# Side-chain substitutions in a nanobody against dephospho-CoA kinase

The target is dephospho-CoA kinase from Methylophaga: MLRVGLTGGAASGKSTVCKLLAEGGAKIIDADRLAKELSAPDQPAWRSILQTFGNQYALDDGQLDRKALRELIFTDEAARSKLEQILHPPIRKAIIAQMHNATADLVVIAVPLLIEAQMQDLFDRILVITADDKVKQQRLQQRDAISPQLARQILNAQIDEQRRLHYADDIIDNNHSQHALASQVEMLLKVYRQHCHFNKPAQ

The starting binder is a 116-residue nanobody: QVQLQESGGGLVQPGGSLRLSCAASGDISGLFNTGWYRQSPGKQRELVATINSYGITYHVYSVKGRFTISRENAKNAWYLQMNSLKPEDTGVYYCHAKDEDKRNSWGQGTQVTVSS

A model of the two together, with the target as the first chain:
Amino acid sequence: MLRVGLTGGAASGKSTVCKLLAEGGAKIIDADRLAKELSAPDQPAWRSILQTFGNQYALDDGQLDRKALRELIFTDEAARSKLEQILHPPIRKAIIAQMHNATADLVVIAVPLLIEAQMQDLFDRILVITADDKVKQQRLQQRDAISPQLARQILNAQIDEQRRLHYADDIIDNNHSQHALASQVEMLLKVYRQHCHFNKPAQ
Amino acid sequence: QVQLQESGGGLVQPGGSLRLSCAASGDISGLFNTGWYRQSPGKQRELVATINSYGITYHVYSVKGRFTISRENAKNAWYLQMNSLKPEDTGVYYCHAKDEDKRNSWGQGTQVTVSS
Repeated sequence: MLRVGLTGGAASGKSTVCKLLAEGGAKIIDADRLAKELSAPDQPAWRSILQTFGNQYALDDGQLDRKALRELIFTDEAARSKLEQILHPPIRKAIIAQMHNATADLVVIAVPLLIEAQMQDLFDRILVITADDKVKQQRLQQRDAISPQLARQILNAQIDEQRRLHYADDIIDNNHSQHALASQVEMLLKVYRQHCHFNKPAQ
Repeated sequence: QVQLQESGGGLVQPGGSLRLSCAASGDISGLFNTGWYRQSPGKQRELVATINSYGITYHVYSVKGRFTISRENAKNAWYLQMNSLKPEDTGVYYCHAKDEDKRNSWGQGTQVTVSS
């Protein structure tokens, strides 16, 4: 089993690459989905979040007001740190369990804040999806229908691209056409599959 | 632990070419990622190019089409061919390697100066 941690800045194209990898037979694990499950009503993280930030972040049905929390953490660095401290330990544990239970030869775990959360040690390889800051900003504004100012704040809350690329074992460049992106993913799938067939992981 | 040594730096005119070499003290076939960084005067160190253990390359936009990274496992070395050099390419160039345990190795740096 090859365990790949996939990351990249906001609007770098992580979901598109995940779809292409899945079409090529990779098992995809989405850490954002895990985070939602782990912070569902009455979960330990749900209780800790409300104890830390206040019950105003609970909606009438008991769900967290995730939009309000996301806005808080992009504008308040101390709040972001507190929320991350609550969520990262159970997310890390859930990723380990999902990888242990996976039956696929290639598992790709999408973790948007992989390096910020210091989760690199969970994976055999780190795959970074990269794009220019201007490209990411424009895509983020269009995708999320947000102001240029909020888009810049979201990107600035993440580590810079040079630091992200430093941790990469593999890089996919999403500054060009969809065809160019698909070609890079196809090449990477071929070599990842060769690794899975001929190599045993170091114990 | 792998020790790295750069060579091939120097003074060159704009439009000229240089080839940087990184020699490793041991077998590089197990290195997951190998590459080149540079530090220009007054700027932070930045990635220039990488070549992973599968031979897949990445070049930053500012050097794309002008610089080419390559790797020779049999010679325990990797290279940066730098063509169409510009004054903004001036800086100290460092080779870098990352092994399967995520440990980083750095060279001492070699000066590249592009001026008329």

The site includes the target's helix residues Q162, L165, H166 and Y167, the loop residues A168 and D169, and the strand residues R125, D170 and I171. Another helix contributes M187, V191 and Y192. The nanobody meets this surface with its binding loops, CDR1, CDR2 and CDR3, and part of its framework. Numbering is sequential along each chain and follows no antibody scheme.

All structures and binding effects here are model predictions, and experiments might show something different.

## N to K at position 33, K to R at position 102

In CDR1, N33 hydrogen-bonds to the backbone of target A168 and rests against D169. In CDR3, K102 bonds to the backbone of target D124 and forms a salt bridge with D169. How does this mutant compare with the start?

Result: Predicted binding is improved, and the mutant becomes the running best. K33 reaches the backbone of target L165, H166 and A168. R102 keeps the salt bridge, bonds to the backbone of target F123 and D124, and touches I126. Long, positive side chains plausibly suit these backbone oxygens, though neither substitution can be credited alone.

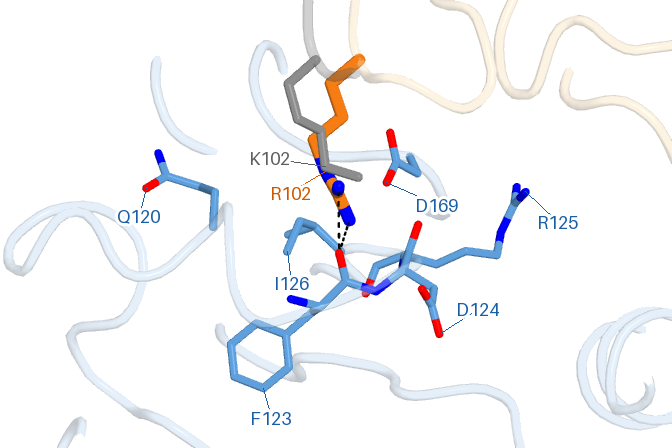
K to R at position 102 near target F123, D124 and D169, with the old side chain gray, the new one orange and target residues blue. Dashes in these pictures mark polar contacts in a single prediction; the text counts only contacts that most of the models share.

## F to Y at position 32, Y to L at position 58

F32 in CDR1 lies against target R125 and D169, while Y58 in CDR2 covers T130, L165, I171 and D173. What follows from adding a hydroxyl to one ring and removing the other ring?

Result: Predicted binding is sharply reduced, and no reliable pose emerges. Leucine may be too small for the patch Y58 covers, but this pair cannot establish that.

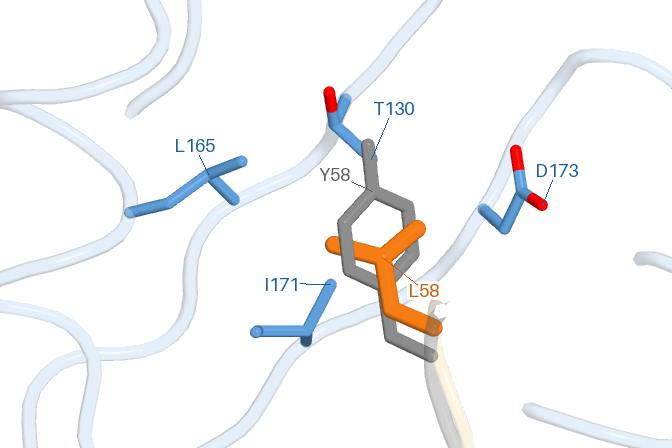
Y to L at position 58, with target T130, L165, I171 and D173.

## T to M at position 50, Y to L at position 54

Both positions are in CDR2, where T50 grazes target I171 and Y54 sits on V191. How do two aliphatic replacements fare?

Result: The mutant's predicted binding is greatly reduced. M50 packs against target I171 and L54 against M187 and V191, but binder Y58 loses target D173 and binder K98 loses backbone bonds. The local gains may come at the expense of the wider fit.

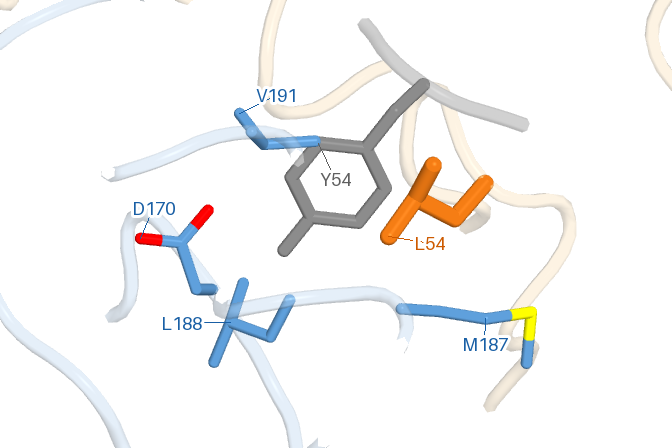
Y to L at position 54, with target M187, L188 and V191.

## R to W at position 102

The binder's R102 engages the backbone of target F123 and D124, along with I126 and D169. What does tryptophan do here?

Result: Predicted binding is heavily reduced, with no dependable placement of the binder. A bulky, rigid ring may fit poorly against this polar stretch.

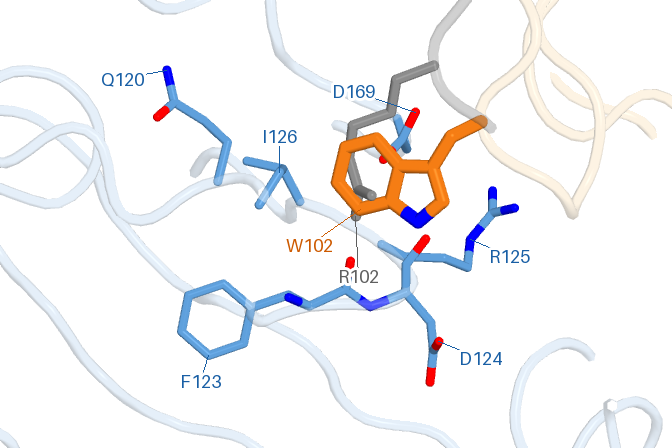
R to W at position 102, with target F123, D124, I126 and D169.

## K to L at position 98, R to L at position 102

Both CDR3 residues form salt bridges with target D169, and K98 also bonds to the backbone of H166, Y167 and A168. What happens with leucine at both?

Result: Predicted binding is strongly reduced, and the pose becomes uncertain. Removing both charges may leave target D169 poorly partnered, though the individual effects are unresolved.

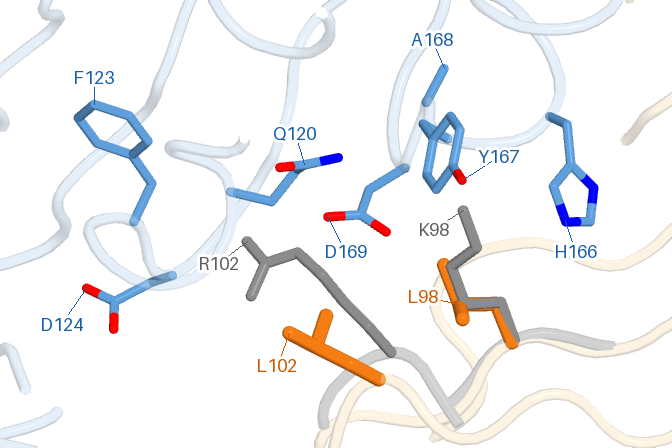
Leucines at positions 98 and 102, overlaid on the earlier design's pose near target D124, H166 and D169.

## I to N at position 56, R to G at position 102

I56 in CDR2 touches target M187, and R102 reaches D169 and the backbone around D124. How does the binder respond to a polar residue at 56 and no side chain at 102?

Result: No convincing complex forms, and predicted binding is greatly reduced. Asparagine may be a poor partner for methionine, but either substitution could be responsible.

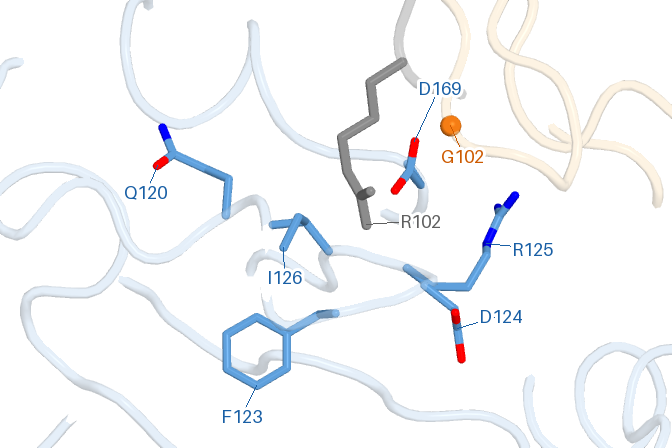
R to G at position 102, with target F123, D124 and D169.

## F to T at position 32, Y to R at position 54

The binder's F32 rests on target R125 and D169, and its Y54 on V191. What comes of replacing both rings with polar side chains?

Result: Predicted binding is sharply reduced. R54 touches target V191 and bonds to H195, but T32 only brushes its neighbours, and binder K98 loses its salt bridge to target D169. Looser packing around D169 is one possible cause.

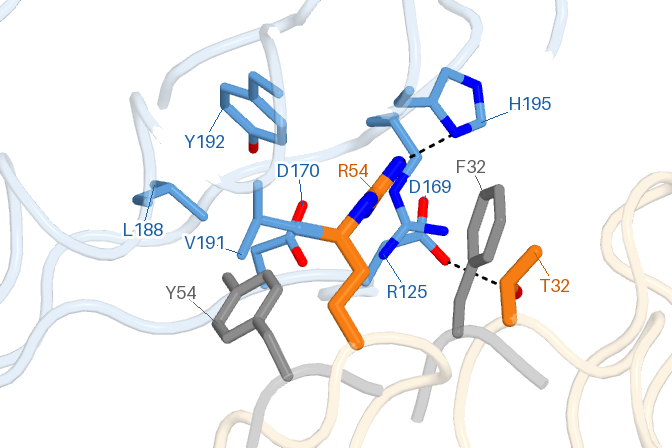
Y to R at position 54 and F to T at position 32, with target R125, D169, V191 and H195.

## R to Y at position 102

The running best still has R102 bonded to target F123, D124 and D169. How does a ring with a hydrogen-bonding hydroxyl compare?

Result: Predicted binding is again greatly reduced, without a trustworthy pose. Together with tryptophan, this suggests that large aromatics do not suit the position.

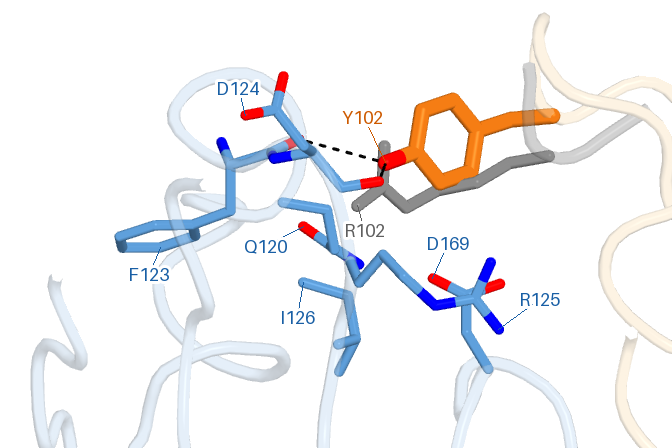
R to Y at position 102, with target F123, D124, I126 and D169.

## R to G at position 102

This time glycine is the only substitution, removing the side chain that reaches target F123, D124, I126 and D169. What is its effect alone?

Result: Predicted binding is essentially unchanged, and the running best keeps its arginine. G102 makes no stable contact, while binder S53 bonds to target R125 and binder I56 touches target L188. Arginine's contacts appear dispensable here, which points to I to N at position 56, or the combination, in the earlier pair.

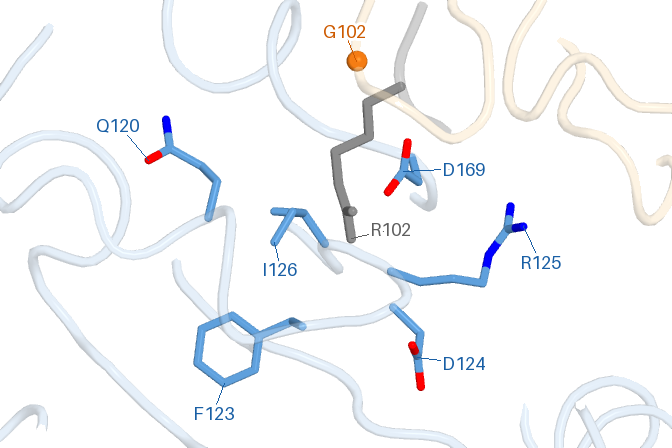
R to G at position 102, with target D124, R125 and D169.

## K to H at position 33, I to Y at position 56

The binder's K33 bonds to the backbone of target L165, H166 and A168, and its I56 contacts M187. What do rings do at these positions?

Result: This pair leaves predicted binding strongly reduced. Y56 bonds to target Q184 instead of packing against M187, and H33 hardly reaches A168 or D169. Histidine may be too short to replace lysine, although the loss at 56 could matter too.

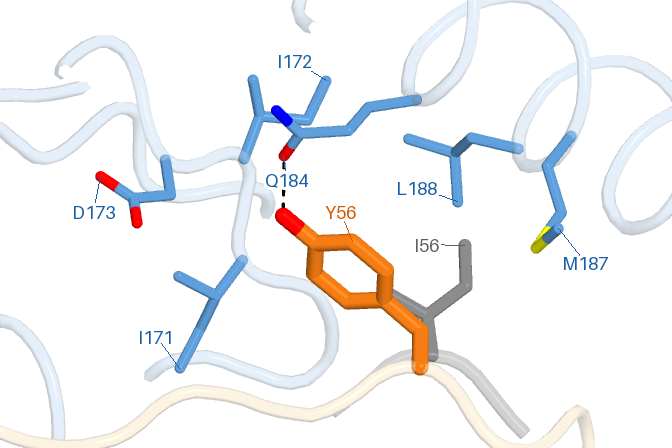
I to Y at position 56, with target Q184, M187 and L188.

## F to Y at position 32

The binder's F32, lying against target R125 and D169, gains a hydroxyl with no other substitution. What does that do?

Result: Predicted binding is about unchanged, so F32 stays. Y32 touches the same target residues, suggesting that either ring serves. That makes Y to L at position 58 the likelier cause of the earlier pair's large loss.

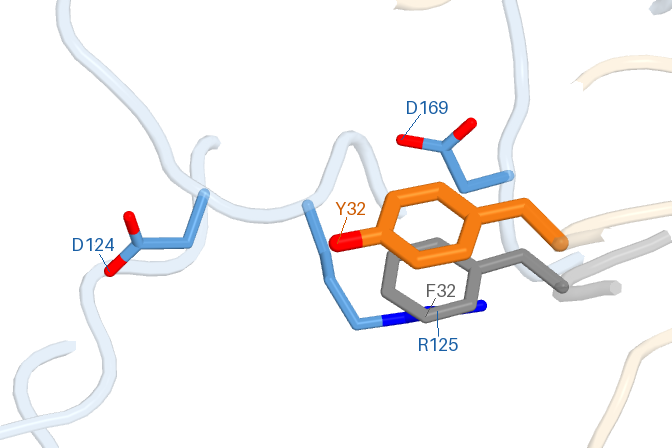
F to Y at position 32, with target D124, R125 and D169.

## K to F at position 98

The binder's K98 pairs with target D169 and bonds to the backbone of H166, Y167 and A168. How does an uncharged ring compare?

Result: Predicted binding is virtually unchanged, and K98 is retained. F98 packs against target Y167, while binder S53 and Y54 gain bonds to target R125 and H195. These contacts may offset the lost polar ones.

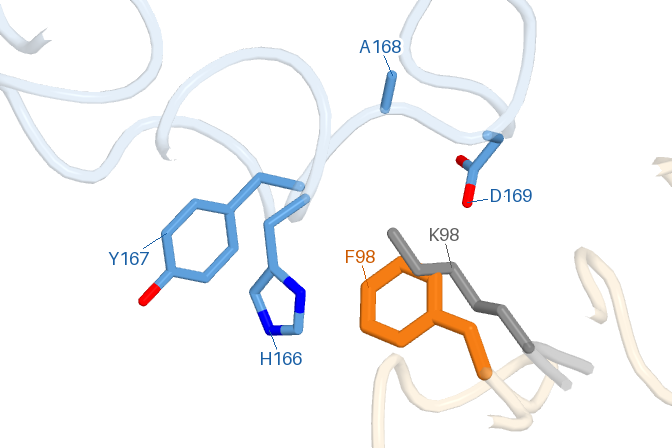
K to F at position 98, with target H166, Y167, A168 and D169.

## Y to F at position 54

In the running best, Y54 rests on target V191. What happens when it loses its hydroxyl?

Result: Predicted binding is improved, making this the new running best. F54 contacts target R125, V191, Y192 and H195, and binder S53 regains the bond to R125 it had at the start. The less polar ring seems to settle more fully among these side chains.

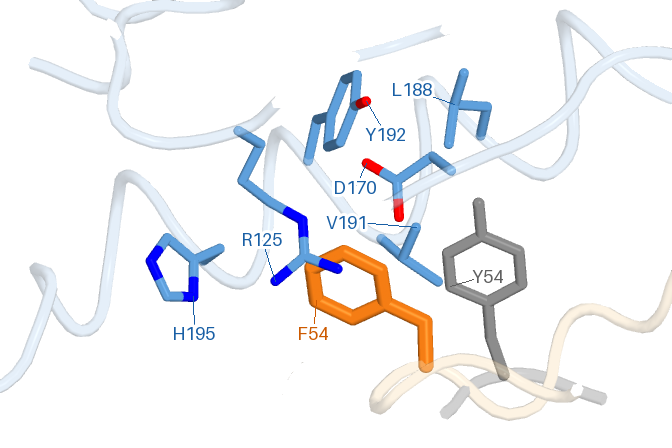
Y to F at position 54, with target R125, V191, Y192 and H195.

## S to G at position 53, R to E at position 102

S53 in CDR2 bonds to target R125, and R102 pairs with D169. What follows from removing the serine side chain and reversing the charge at 102?

Result: Predicted binding is heavily reduced, and the binder has no well-defined pose. Glutamate may be repelled by target D124 and D169, though glycine at 53 could also contribute.

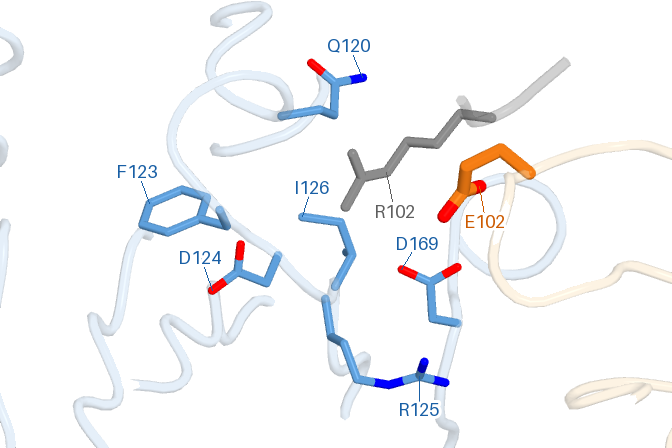
R to E at position 102, with target D124, R125 and D169.

## R to N at position 102

R102 contacts target F123, D124, I126 and D169. How does a short, neutral amide fare in its place?

Result: Predicted binding is reduced, though less severely than with the aromatics. N102 finds no lasting contact, and binder K98 loses its backbone bonds to target H166 and A168. Glycine showed the same losses without a penalty in the previous running best, so the contacts do not explain the difference.

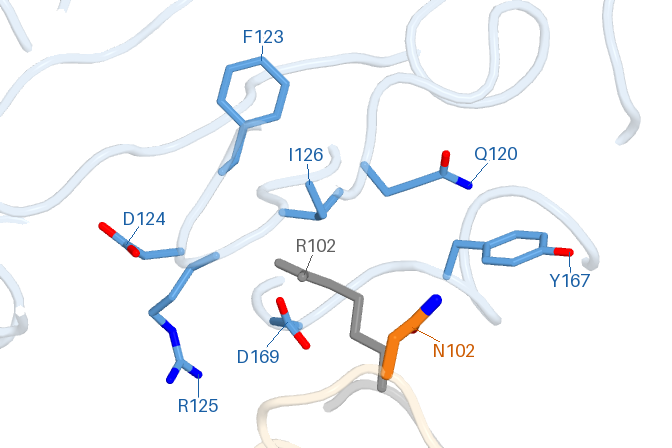
R to N at position 102, with target F123, D124 and D169.

## K to Q at position 98

K98 still engages target D169 and the backbone from H166 to A168. What does glutamine, polar but uncharged, do here?

Result: Predicted binding is sharply reduced. Q98 only skims these target residues. It apparently supplies neither lysine's polar contacts nor the packing that phenylalanine offered.

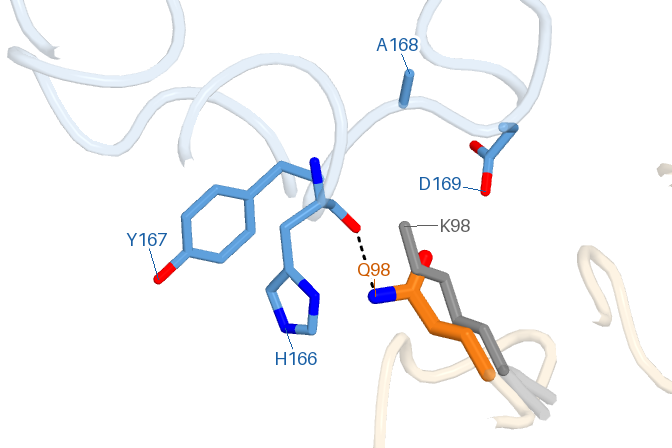
K to Q at position 98, with target H166, Y167, A168 and D169.

## S to N at position 53, F to Y at position 54

The binder's S53 bonds to target R125, and its F54 sits among R125, V191, Y192 and H195. What happens with an amide at 53 and the hydroxyl restored at 54?

Result: Predicted binding is roughly unchanged, and the running best stands. N53 keeps the bond to target R125, while Y54 retains most of the packing and bonds to H195. Tyrosine seems workable beside asparagine, so phenylalanine's advantage may depend on its neighbours.

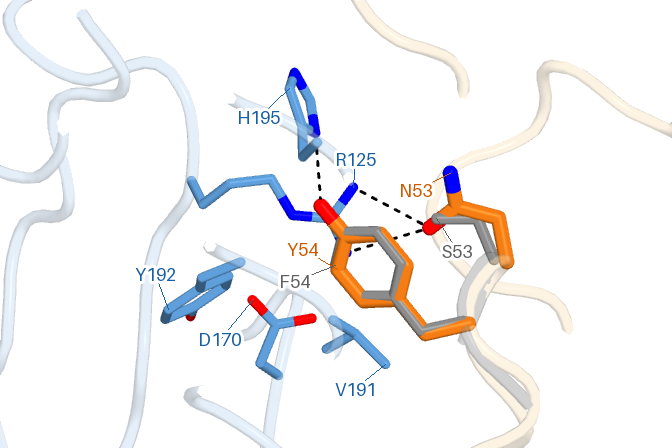
S to N at position 53 and F to Y at position 54, with target R125, V191, Y192 and H195.

## N to H at position 104

N104 in CDR3 makes only glancing contact with target H166. How does histidine compare?

Result: Predicted binding is improved, and the mutant becomes the running best. H104 both packs against and hydrogen-bonds to target H166, probably because its larger polar ring closes the gap. Binder K98 and R102 give up some backbone bonds but gain packing on target Y167 and Q120, respectively.

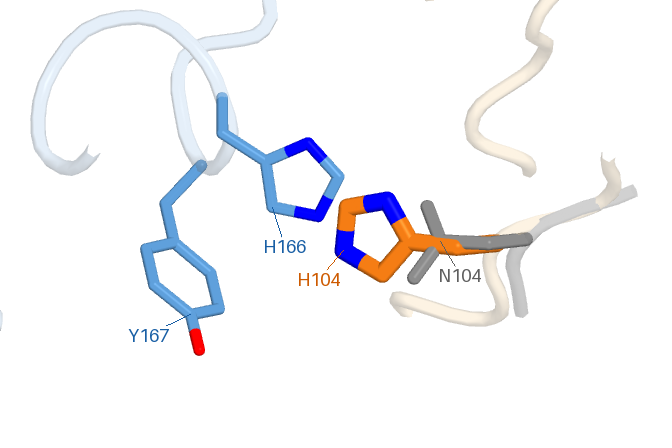
N to H at position 104, with target H166 and Y167.

## The final design

The overall best carries N to K at position 33, Y to F at position 54, K to R at position 102 and N to H at position 104. Its predicted binding is greatly improved over the start, and its interface is modelled with confidence.

Its sequence is: QVQLQESGGGLVQPGGSLRLSCAASGDISGLFKTGWYRQSPGKQRELVATINSFGITYHVYSVKGRFTISRENAKNAWYLQMNSLKPEDTGVYYCHAKDEDRRHSWGQGTQVTVSS

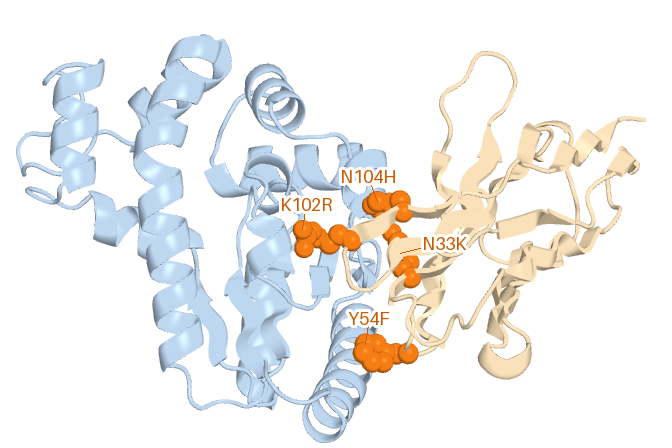
The final complex, with the target pale blue, the binder pale orange and side chains that differ from the start as orange spheres.

## What this target wants from a binder

Around target L165 to D169, the predictions favor long, positive side chains: binder K33 for the backbone and K98 for D169, although phenylalanine is tolerated at 98. Target H166 is met by rings, namely binder Y37, H96, H104 and W106.

The predictions also favor a ring at binder position 32 against target R125, a hydrogen-bonding residue at 53, and phenylalanine at 54 beside target V191 and Y192. Binder I56 on target M187 and Y58 across I171 look worth keeping, though both were changed only in pairs.

At binder position 102, the predictions favor arginine, which ends up against target Q120 and D121, and they tolerate glycine. They argue against tryptophan, tyrosine or asparagine there, against glutamine at 98 and, less certainly, against a negative charge facing target D169.